# Point mutants of a minibinder against a DUF3717 protein

The target was a DUF3717 domain-containing protein from Burkholderiales.

Target sequence: MDITLPELEQAINYWRSLRPSSGEERALSPEVNALATVYALMIFNKARSLPLSDLDQNARQLLEQWRTGTK

Starting binder sequence: SRVVMKKLIKILEKIKKNGPKEKDVKEFLIVFFNFVYELGLSDGDVYALLSGEDEPDPNTTMADVFSKIVELIDEGKVDKVIEVVKILFN

Structure prediction before any mutation:
């Protein structure tokens, strides 16, 4: 299965809502950072989608958790 | 925030000096992503600054913003991106 840019954007927004900055300017969550890295790669390469098999285990787990929507 | 602005400008100056290497462009996008959405601006607002347009388009997406940044860098217009960073993060 592939992840598309719109889906990755939705997943990033999901993790931003769960791991919000506490009003501190440097409150980067590891979850958001991991997915933003994939997003930047896709933008630079002009990729509209990316196979999940190309992602490391951490990124795949974050996307799986987004799709289940539990937290 | 001047710390974020200085960090972003430092990456852009490296790109300007060395050309748009994949590593440096990805670093810029990641840092930019992590801070731009704390500013309370819409994707349309950011895109309008990058493109020089007067009115934001409400249909603008996050991908449009990031793709425009890469487009400007690829066209050698790194100084335009620096100008926008100074406006955004001053």
């Amino acid at each position: 299965m592939d992840i598309t840019l719109p889906e990755l954007e939705q997943a990033i927004n999901y993790w931003r809502s769960l791991r919000p900055s506490s009003g501190e300017e440097r409150a980067l969550s590891p979850e958001v950072n991991a997915l933003a890295t994939v997003y930047a790669l896709m933008i630079f390469n002009k990729a509209r989608s990316l196979p999940l098999s190309d992602l490391d285990q951490n990124a795949r787990q974050l996307l799986e958790q987004w799709r289940t929507g539990t937290k | 925030s001047r710390v974020v602005m200085k960090k972003l400008i430092k990456i852009l100056e490296k790109i300007k000096k060395n050309g748009p290497k994949e590593k440096d462009v990805k670093e810029f996008l990641i840092v930019f992503f992590n801070f731009v959405y704390e500013l309370g601006l819409s994707d349309g607002d950011v895109y309008a600054l990058l493109s020089g347009e007067d009115e934001p388009d409400p249909n603008t997406t996050m991908a449009d913003v990031f793709s425009k940044i890469v487009e400007l860098i690829d066209e050698g217009k790194v100084d335009k991106v620096i100008e926008v960073v100074k406006i955004l993060f001053n």

All structures and binding effects described here were predicted by computation, and none was measured.

## Mutant 1: N34W

With N34W included, the binder was predicted to track the incumbent, the starting design, closely. Asn34, on binder helix 2, had rested against target Leu28. Tryptophan kept that contact and reached target Arg16 and Val32, while binder Val3 met target Glu25. The wider coverage brought no clear benefit, and the mutation was set aside.

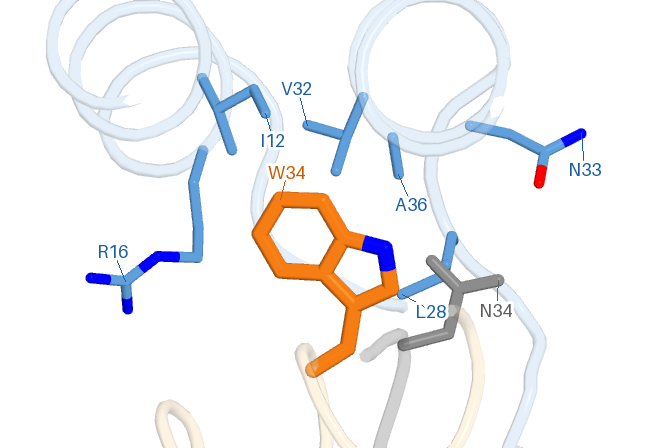
N34W with target Arg16, Leu28 and Val32, showing the old side chain in gray, the new one in orange and target residues in blue. Each close-up shows one of several predicted models, with close polar atoms joined by dashes; the text follows the consensus of the predictions, so the two can differ.

## Mutant 2: K26W

According to the structural model, K26W decreased binding to the target. Lys26, on helix 2, had lain against target Leu41, whereas tryptophan could not be placed with confidence. The flexible hydrocarbon stem of lysine probably suited this surface better than a rigid ring system. Lys26 stayed.

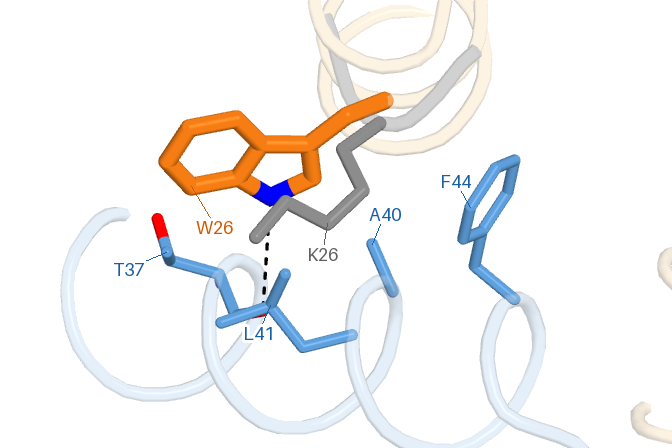
K26W with target Thr37, Ala40, Leu41 and Phe44.

## Mutant 3: E38I

With E38I, the predicted affinity stayed where it was. Glu38, on helix 2, had only grazed target Ser21, and isoleucine leaned on target Arg26 instead. Trading a charge for nonpolar contact with this polar loop appeared to be an even exchange, and it was not adopted.

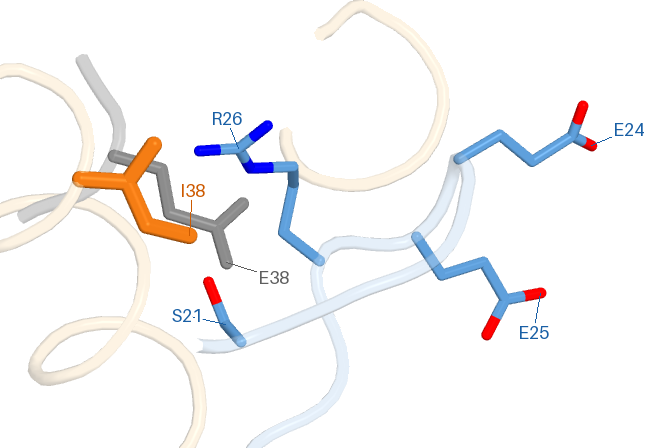
E38I beside target Ser21, Glu24, Glu25 and Arg26.

## Mutant 4: S67V

A binder carrying S67V was expected to bind about as well as the incumbent. At this helix 4 position, serine and valine both merely brushed target Ile43. The added hydrophobic surface apparently found little to cover, so Ser67 remained.

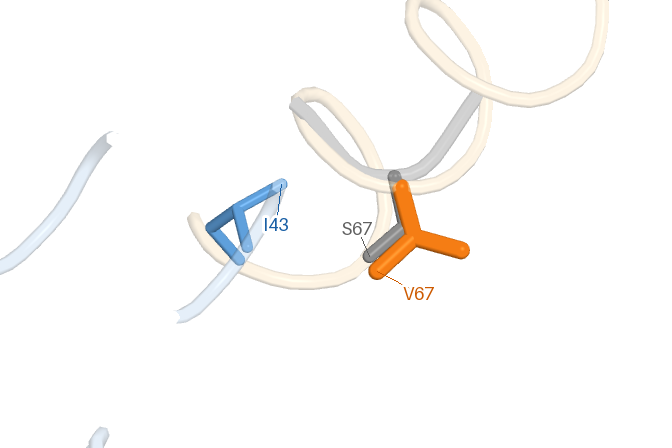
S67V near target Ile43.

## Mutant 5: E22Q

In the model, E22Q left binding essentially unaffected. Glu22, on helix 2, had sat against target Phe44, and glutamine did the same, while binder Lys26 picked up target Thr37. The contact with the ring seemed to depend more on side-chain shape than on charge. The incumbent stood.

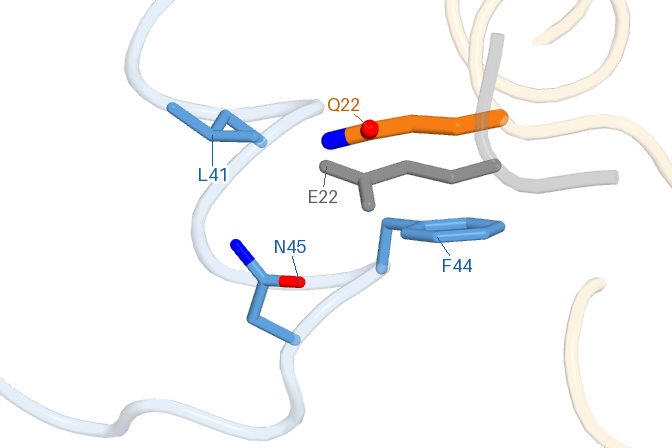
E22Q with target Leu41, Phe44 and Asn45.

## Mutant 6: D43P

With D43P, the computed affinity held steady. Asp43, on helix 3, had been close to the like charge of target Glu9, and proline made no lasting target contact. Binder Tyr37 now touched and hydrogen-bonded to that glutamate, and binder Ile30 reached target Ala36, but binder Met62 left target Tyr39. Any relief of repulsion may have been small or offset, and the mutation was not kept.

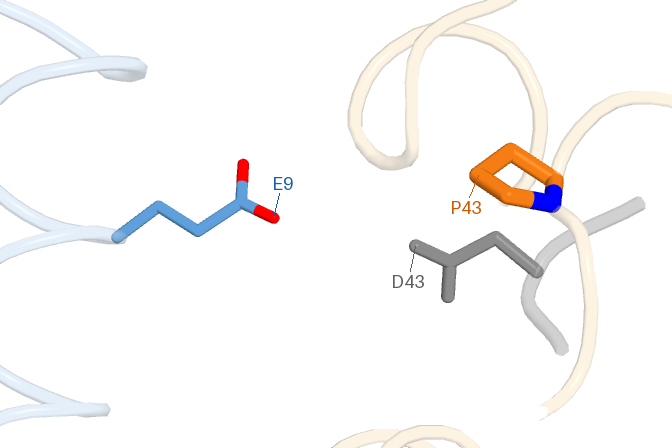
D43P near target Glu9.

## Mutant 7: F66L

With F66L included, the binder was predicted to outbind the incumbent by a wide margin. Leucine, on helix 4, contacted target Tyr39 and Ile43, as phenylalanine had. Elsewhere, binder Val3 met target Glu25, binder Lys7 hydrogen-bonded to that residue's backbone, and binder Ile30 reached target Ala36. Binder Met62 lost target Glu9 and Tyr39, and the backbone of binder Ala63 lost its hydrogen bond to that tyrosine.

These scattered changes suggested that the smaller side chain let the binder settle differently on the target. The F66L mutant became the incumbent.

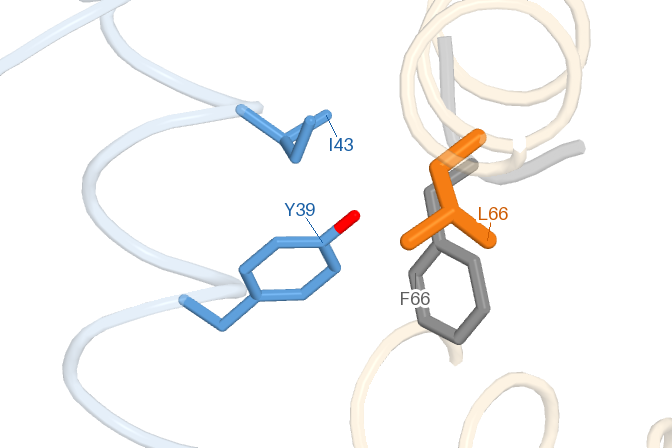
F66L with target Tyr39 and Ile43.

## Mutant 8: N34Y

According to the model, N34Y weakened binding. In the new incumbent, binder Asn34 hydrogen-bonded to target Arg16 and touched Leu28. Tyrosine spread across target Arg16, Ser21, Leu28 and Val32, hydrogen-bonding to the backbone of Ser21 and, through its own backbone, to Arg16. The contacts did not readily explain the loss, but as with tryptophan, extra bulk here failed to help. Asn34 stayed.

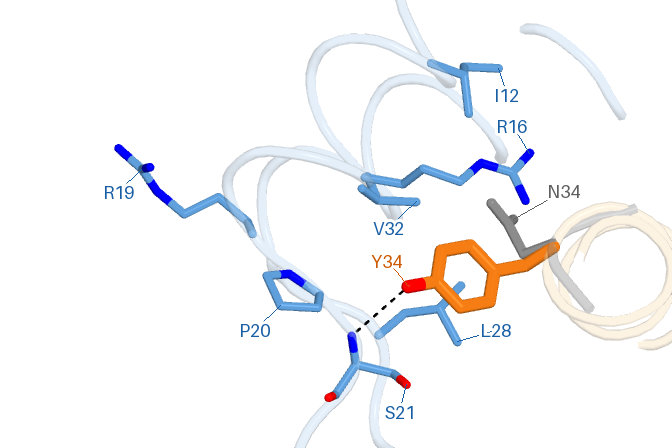
N34Y among target Arg16, Ser21, Leu28 and Val32.

## Mutant 9: F33G

With F33G, the predicted affinity rose. Phe33, on helix 2, had pressed against target Glu9, Ile12 and Tyr39, whereas glycine only skimmed target Arg16. Binder Val4, Glu22 and Tyr37 gained contact with target Arg26, Leu41 and Asn13, respectively. Binder Lys7 lost its hydrogen bond to target Glu25, and binder Lys26 and Phe35 left target Ala40 and Ser21.

Glycine usually destabilizes a helix, so the gain suggested that the ring had been crowding the interface. F33G was carried forward alongside F66L.

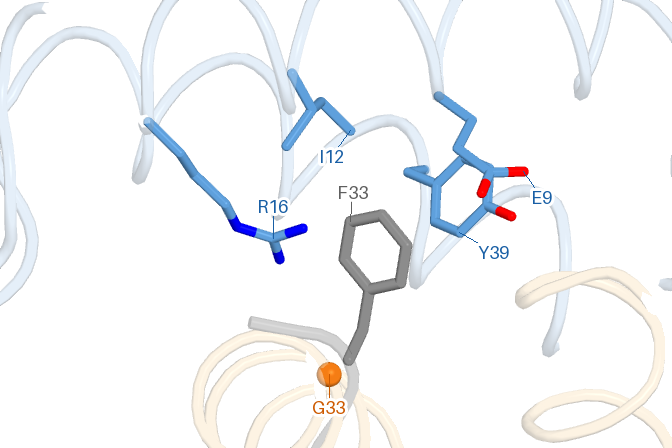
F33G with target Glu9, Ile12, Arg16 and Tyr39.

## Mutant 10: L66F

The reversion L66F was predicted to leave the binder level with the incumbent. Both side chains lay against target Tyr39 and Ile43, while binder Met62 regained target Glu9 and binder Ile30 lost target Ala40. Leucine's large advantage had thus disappeared once binder Phe33 was gone. Possibly the two rings had crowded the same region near target Tyr39, and shrinking either brought relief. Leu66 was retained.

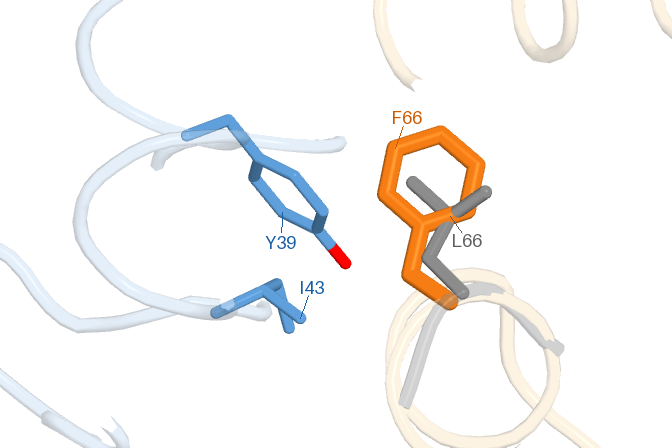
L66F with target Tyr39 and Ile43.

## Mutant 11: V25L

The structural model indicated that V25L decreased binding. Leucine kept valine's contact from helix 2 to target Phe44, and binder Glu38 gained a hydrogen bond to the backbone of target Ser21. However, binder Glu22 and Ile30 left target Leu41 and Ala40, and the salt bridge from binder Asp74 to target Lys46 broke. The longer side chain may have nudged the target helix away. Val25 stayed.

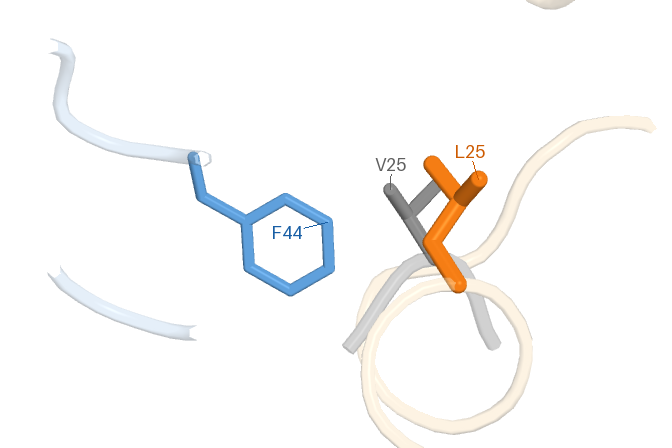
V25L beside target Phe44.

## Mutant 12: S1E

With S1E, the computed affinity fell. Ser1, in the binder's N-terminal loop, had hydrogen-bonded to the backbone of target Glu24, and glutamate found no stable partner. It lacks serine's hydroxyl donor, and its charge was probably unwelcome near target Glu24 and Glu25. The mutation was dropped.

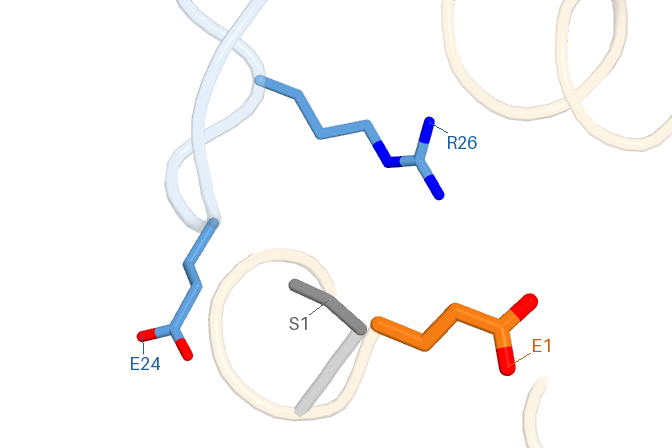
S1E near target Glu24 and Arg26.

## Mutant 13: Y37S

A binder carrying Y37S was expected to underperform the incumbent. Tyr37, on helix 2, had covered target Asn13 and Arg16, while serine offered only a hydrogen bond to the arginine. Binder Lys26 gained target Ala40, and binder Phe35 gained target Ser21 and Arg26, but binder Glu22, Glu38 and Asp74 lost their links to target Leu41, Ser21 and Lys46. A small polar group apparently could not replace the ring's packing, so Tyr37 remained.

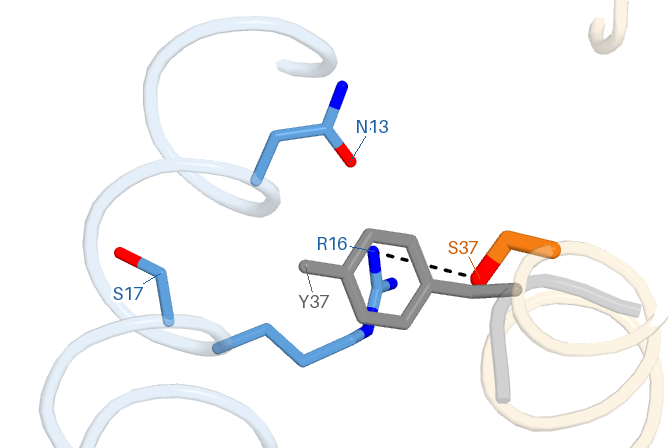
Y37S with target Asn13, Arg16 and Ser17.

## Mutant 14: D74N

According to the model, D74N made little difference to binding. Asp74, on helix 4, had formed a salt bridge with target Lys46, and asparagine held no persistent contact. The bridge therefore seemed to contribute little, and its loss was unlikely to explain the V25L and Y37S results. The incumbent was unchanged.

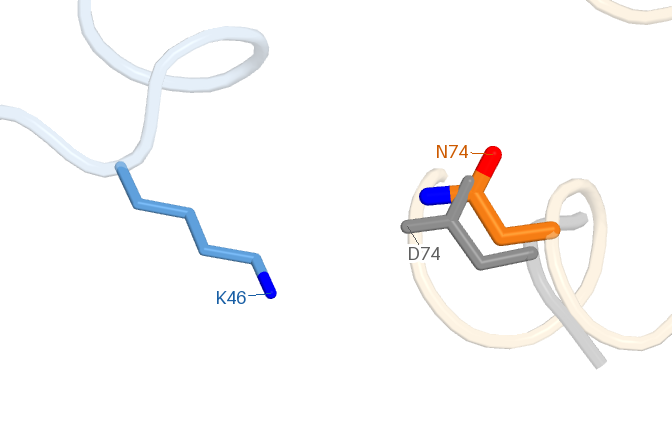
D74N near target Lys46.

## Mutant 15: L66R

With L66R, the predicted affinity fell sharply. Arginine still touched target Tyr39 and Ile43, and binder Met62 gained target Glu9, but the new positive charge lay close to target Arg16. Repulsion and the cost of placing a charge on a hydrophobic patch probably explained why arginine fared so much worse than leucine or phenylalanine. Leu66 stayed.

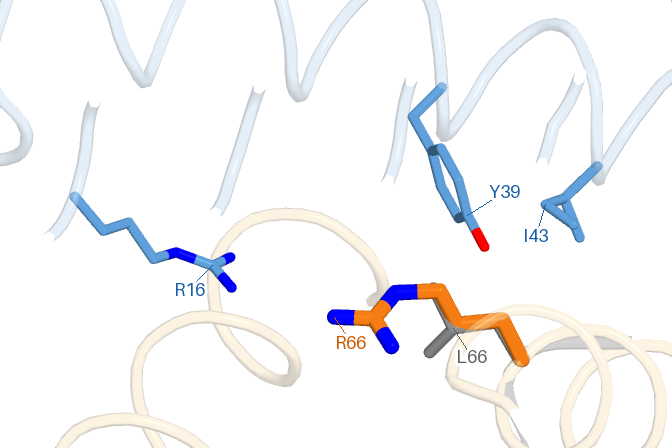
L66R with target Arg16, Tyr39 and Ile43.

## Mutant 16: I30Y

With I30Y included, the binder was predicted to trail far behind the incumbent. Ile30, on helix 2, had nestled over target Ala36, Thr37 and Ala40. Tyrosine kept only Ala36 of these, reaching toward target Leu28 and Asn33 and hydrogen-bonding to the latter. Binder Lys26 and Phe35 gained target Phe44 and Arg26, while binder Val4, Glu22 and Leu29 lost target Arg26, Leu41 and Ala40.

Small target side chains allow helices to approach closely, and tyrosine was probably too large for that space. Ile30 was kept.

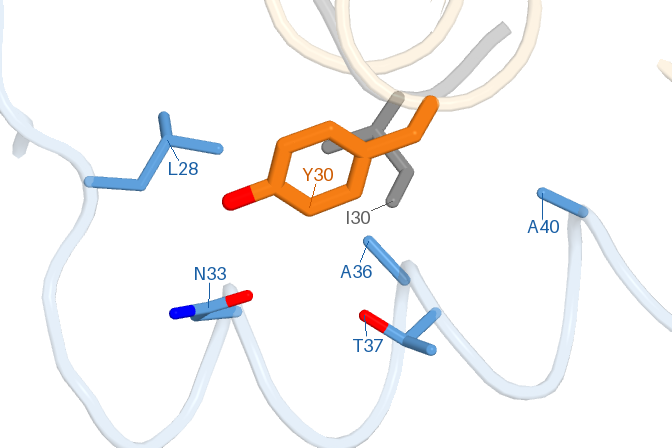
I30Y among target Leu28, Asn33, Ala36, Thr37 and Ala40.

## Mutant 17: F35E

In the structural model, F35E increased binding. Phe35, on helix 2, had no consistent target contact in the incumbent, whereas glutamate formed a salt bridge with target Arg26. Binder Glu38 gave up its own bridge to that arginine and rested against it instead. Position 35 may have offered the better geometry for the charge pair, and removing an idle hydrophobic ring may also have helped. F35E joined F33G and F66L in the incumbent.

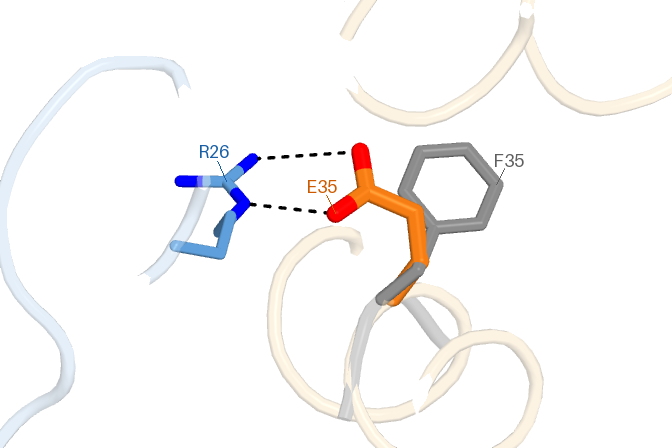
F35E beside target Arg26.

## Mutant 18: E38W

With E38W, the modelled affinity remained about the same. Like binder Glu38, tryptophan hydrogen-bonded to target Ser21 and lay against Arg26, and it added packing with target Arg16, Pro20 and Ser21. Binder Asn34 gained hydrogen bonds to target Ser21 and the Arg26 backbone, while binder Ala63 lost target Leu5. As with isoleucine, the position tolerated change without rewarding it, and Glu38 stayed.

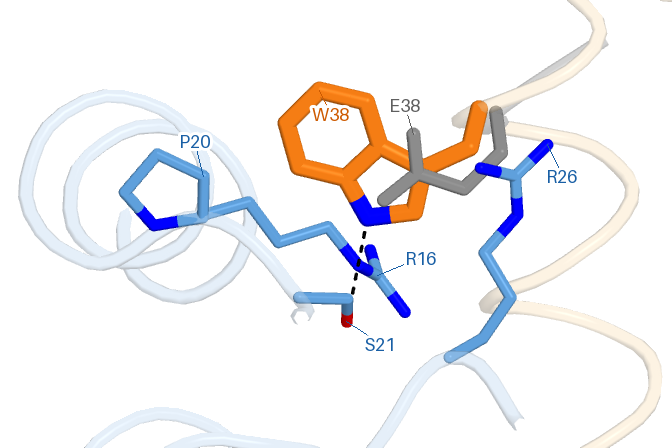
E38W with target Arg16, Pro20, Ser21 and Arg26.

## The final design: F33G, F35E and F66L

The best design overall was mutant 17, which carried F33G, F35E and F66L. It was predicted to bind far better than the start, and its interface was modelled with confidence.

Final binder sequence: SRVVMKKLIKILEKIKKNGPKEKDVKEFLIVFGNEVYELGLSDGDVYALLSGEDEPDPNTTMADVLSKIVELIDEGKVDKVIEVVKILFN

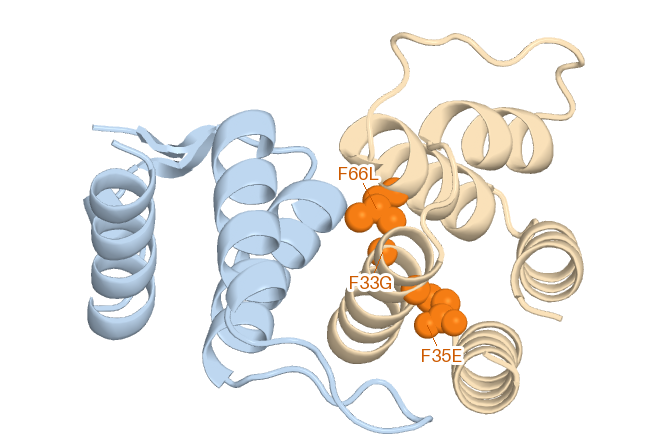
The whole final complex, with the target in pale blue, the binder in pale orange and the side chains changed by F33G, F35E and F66L as orange spheres.

## What this target wants from a binder

The predictions favored compact nonpolar side chains against the target helix from Ala36 to Phe44. Binder Val25, Leu29, Ile30 and Leu66 supplied that surface, flanked by Glu22 and Lys26. Glycine was preferred to phenylalanine at binder position 33, and with glycine there, either leucine or phenylalanine served at 66.

Around this core, the models favored an aromatic residue at binder position 37 over target Asn13 and Arg16, and an acid at 35 facing target Arg26. They also supported keeping small polar residues, with binder Ser1 bonded to the target Glu24 backbone and binder Asn34 to target Arg16.

The predictions argued against larger side chains at binder positions 25, 26 and 30, tyrosine at 34, phenylalanine at both 33 and 66, a positive charge at 66 and a negative one at 1. The mutations tried at 22, 38, 43, 67 and 74 mattered little. Overall, predicted binding appeared to depend more on an uncrowded fit and well-placed charges than on added contacts.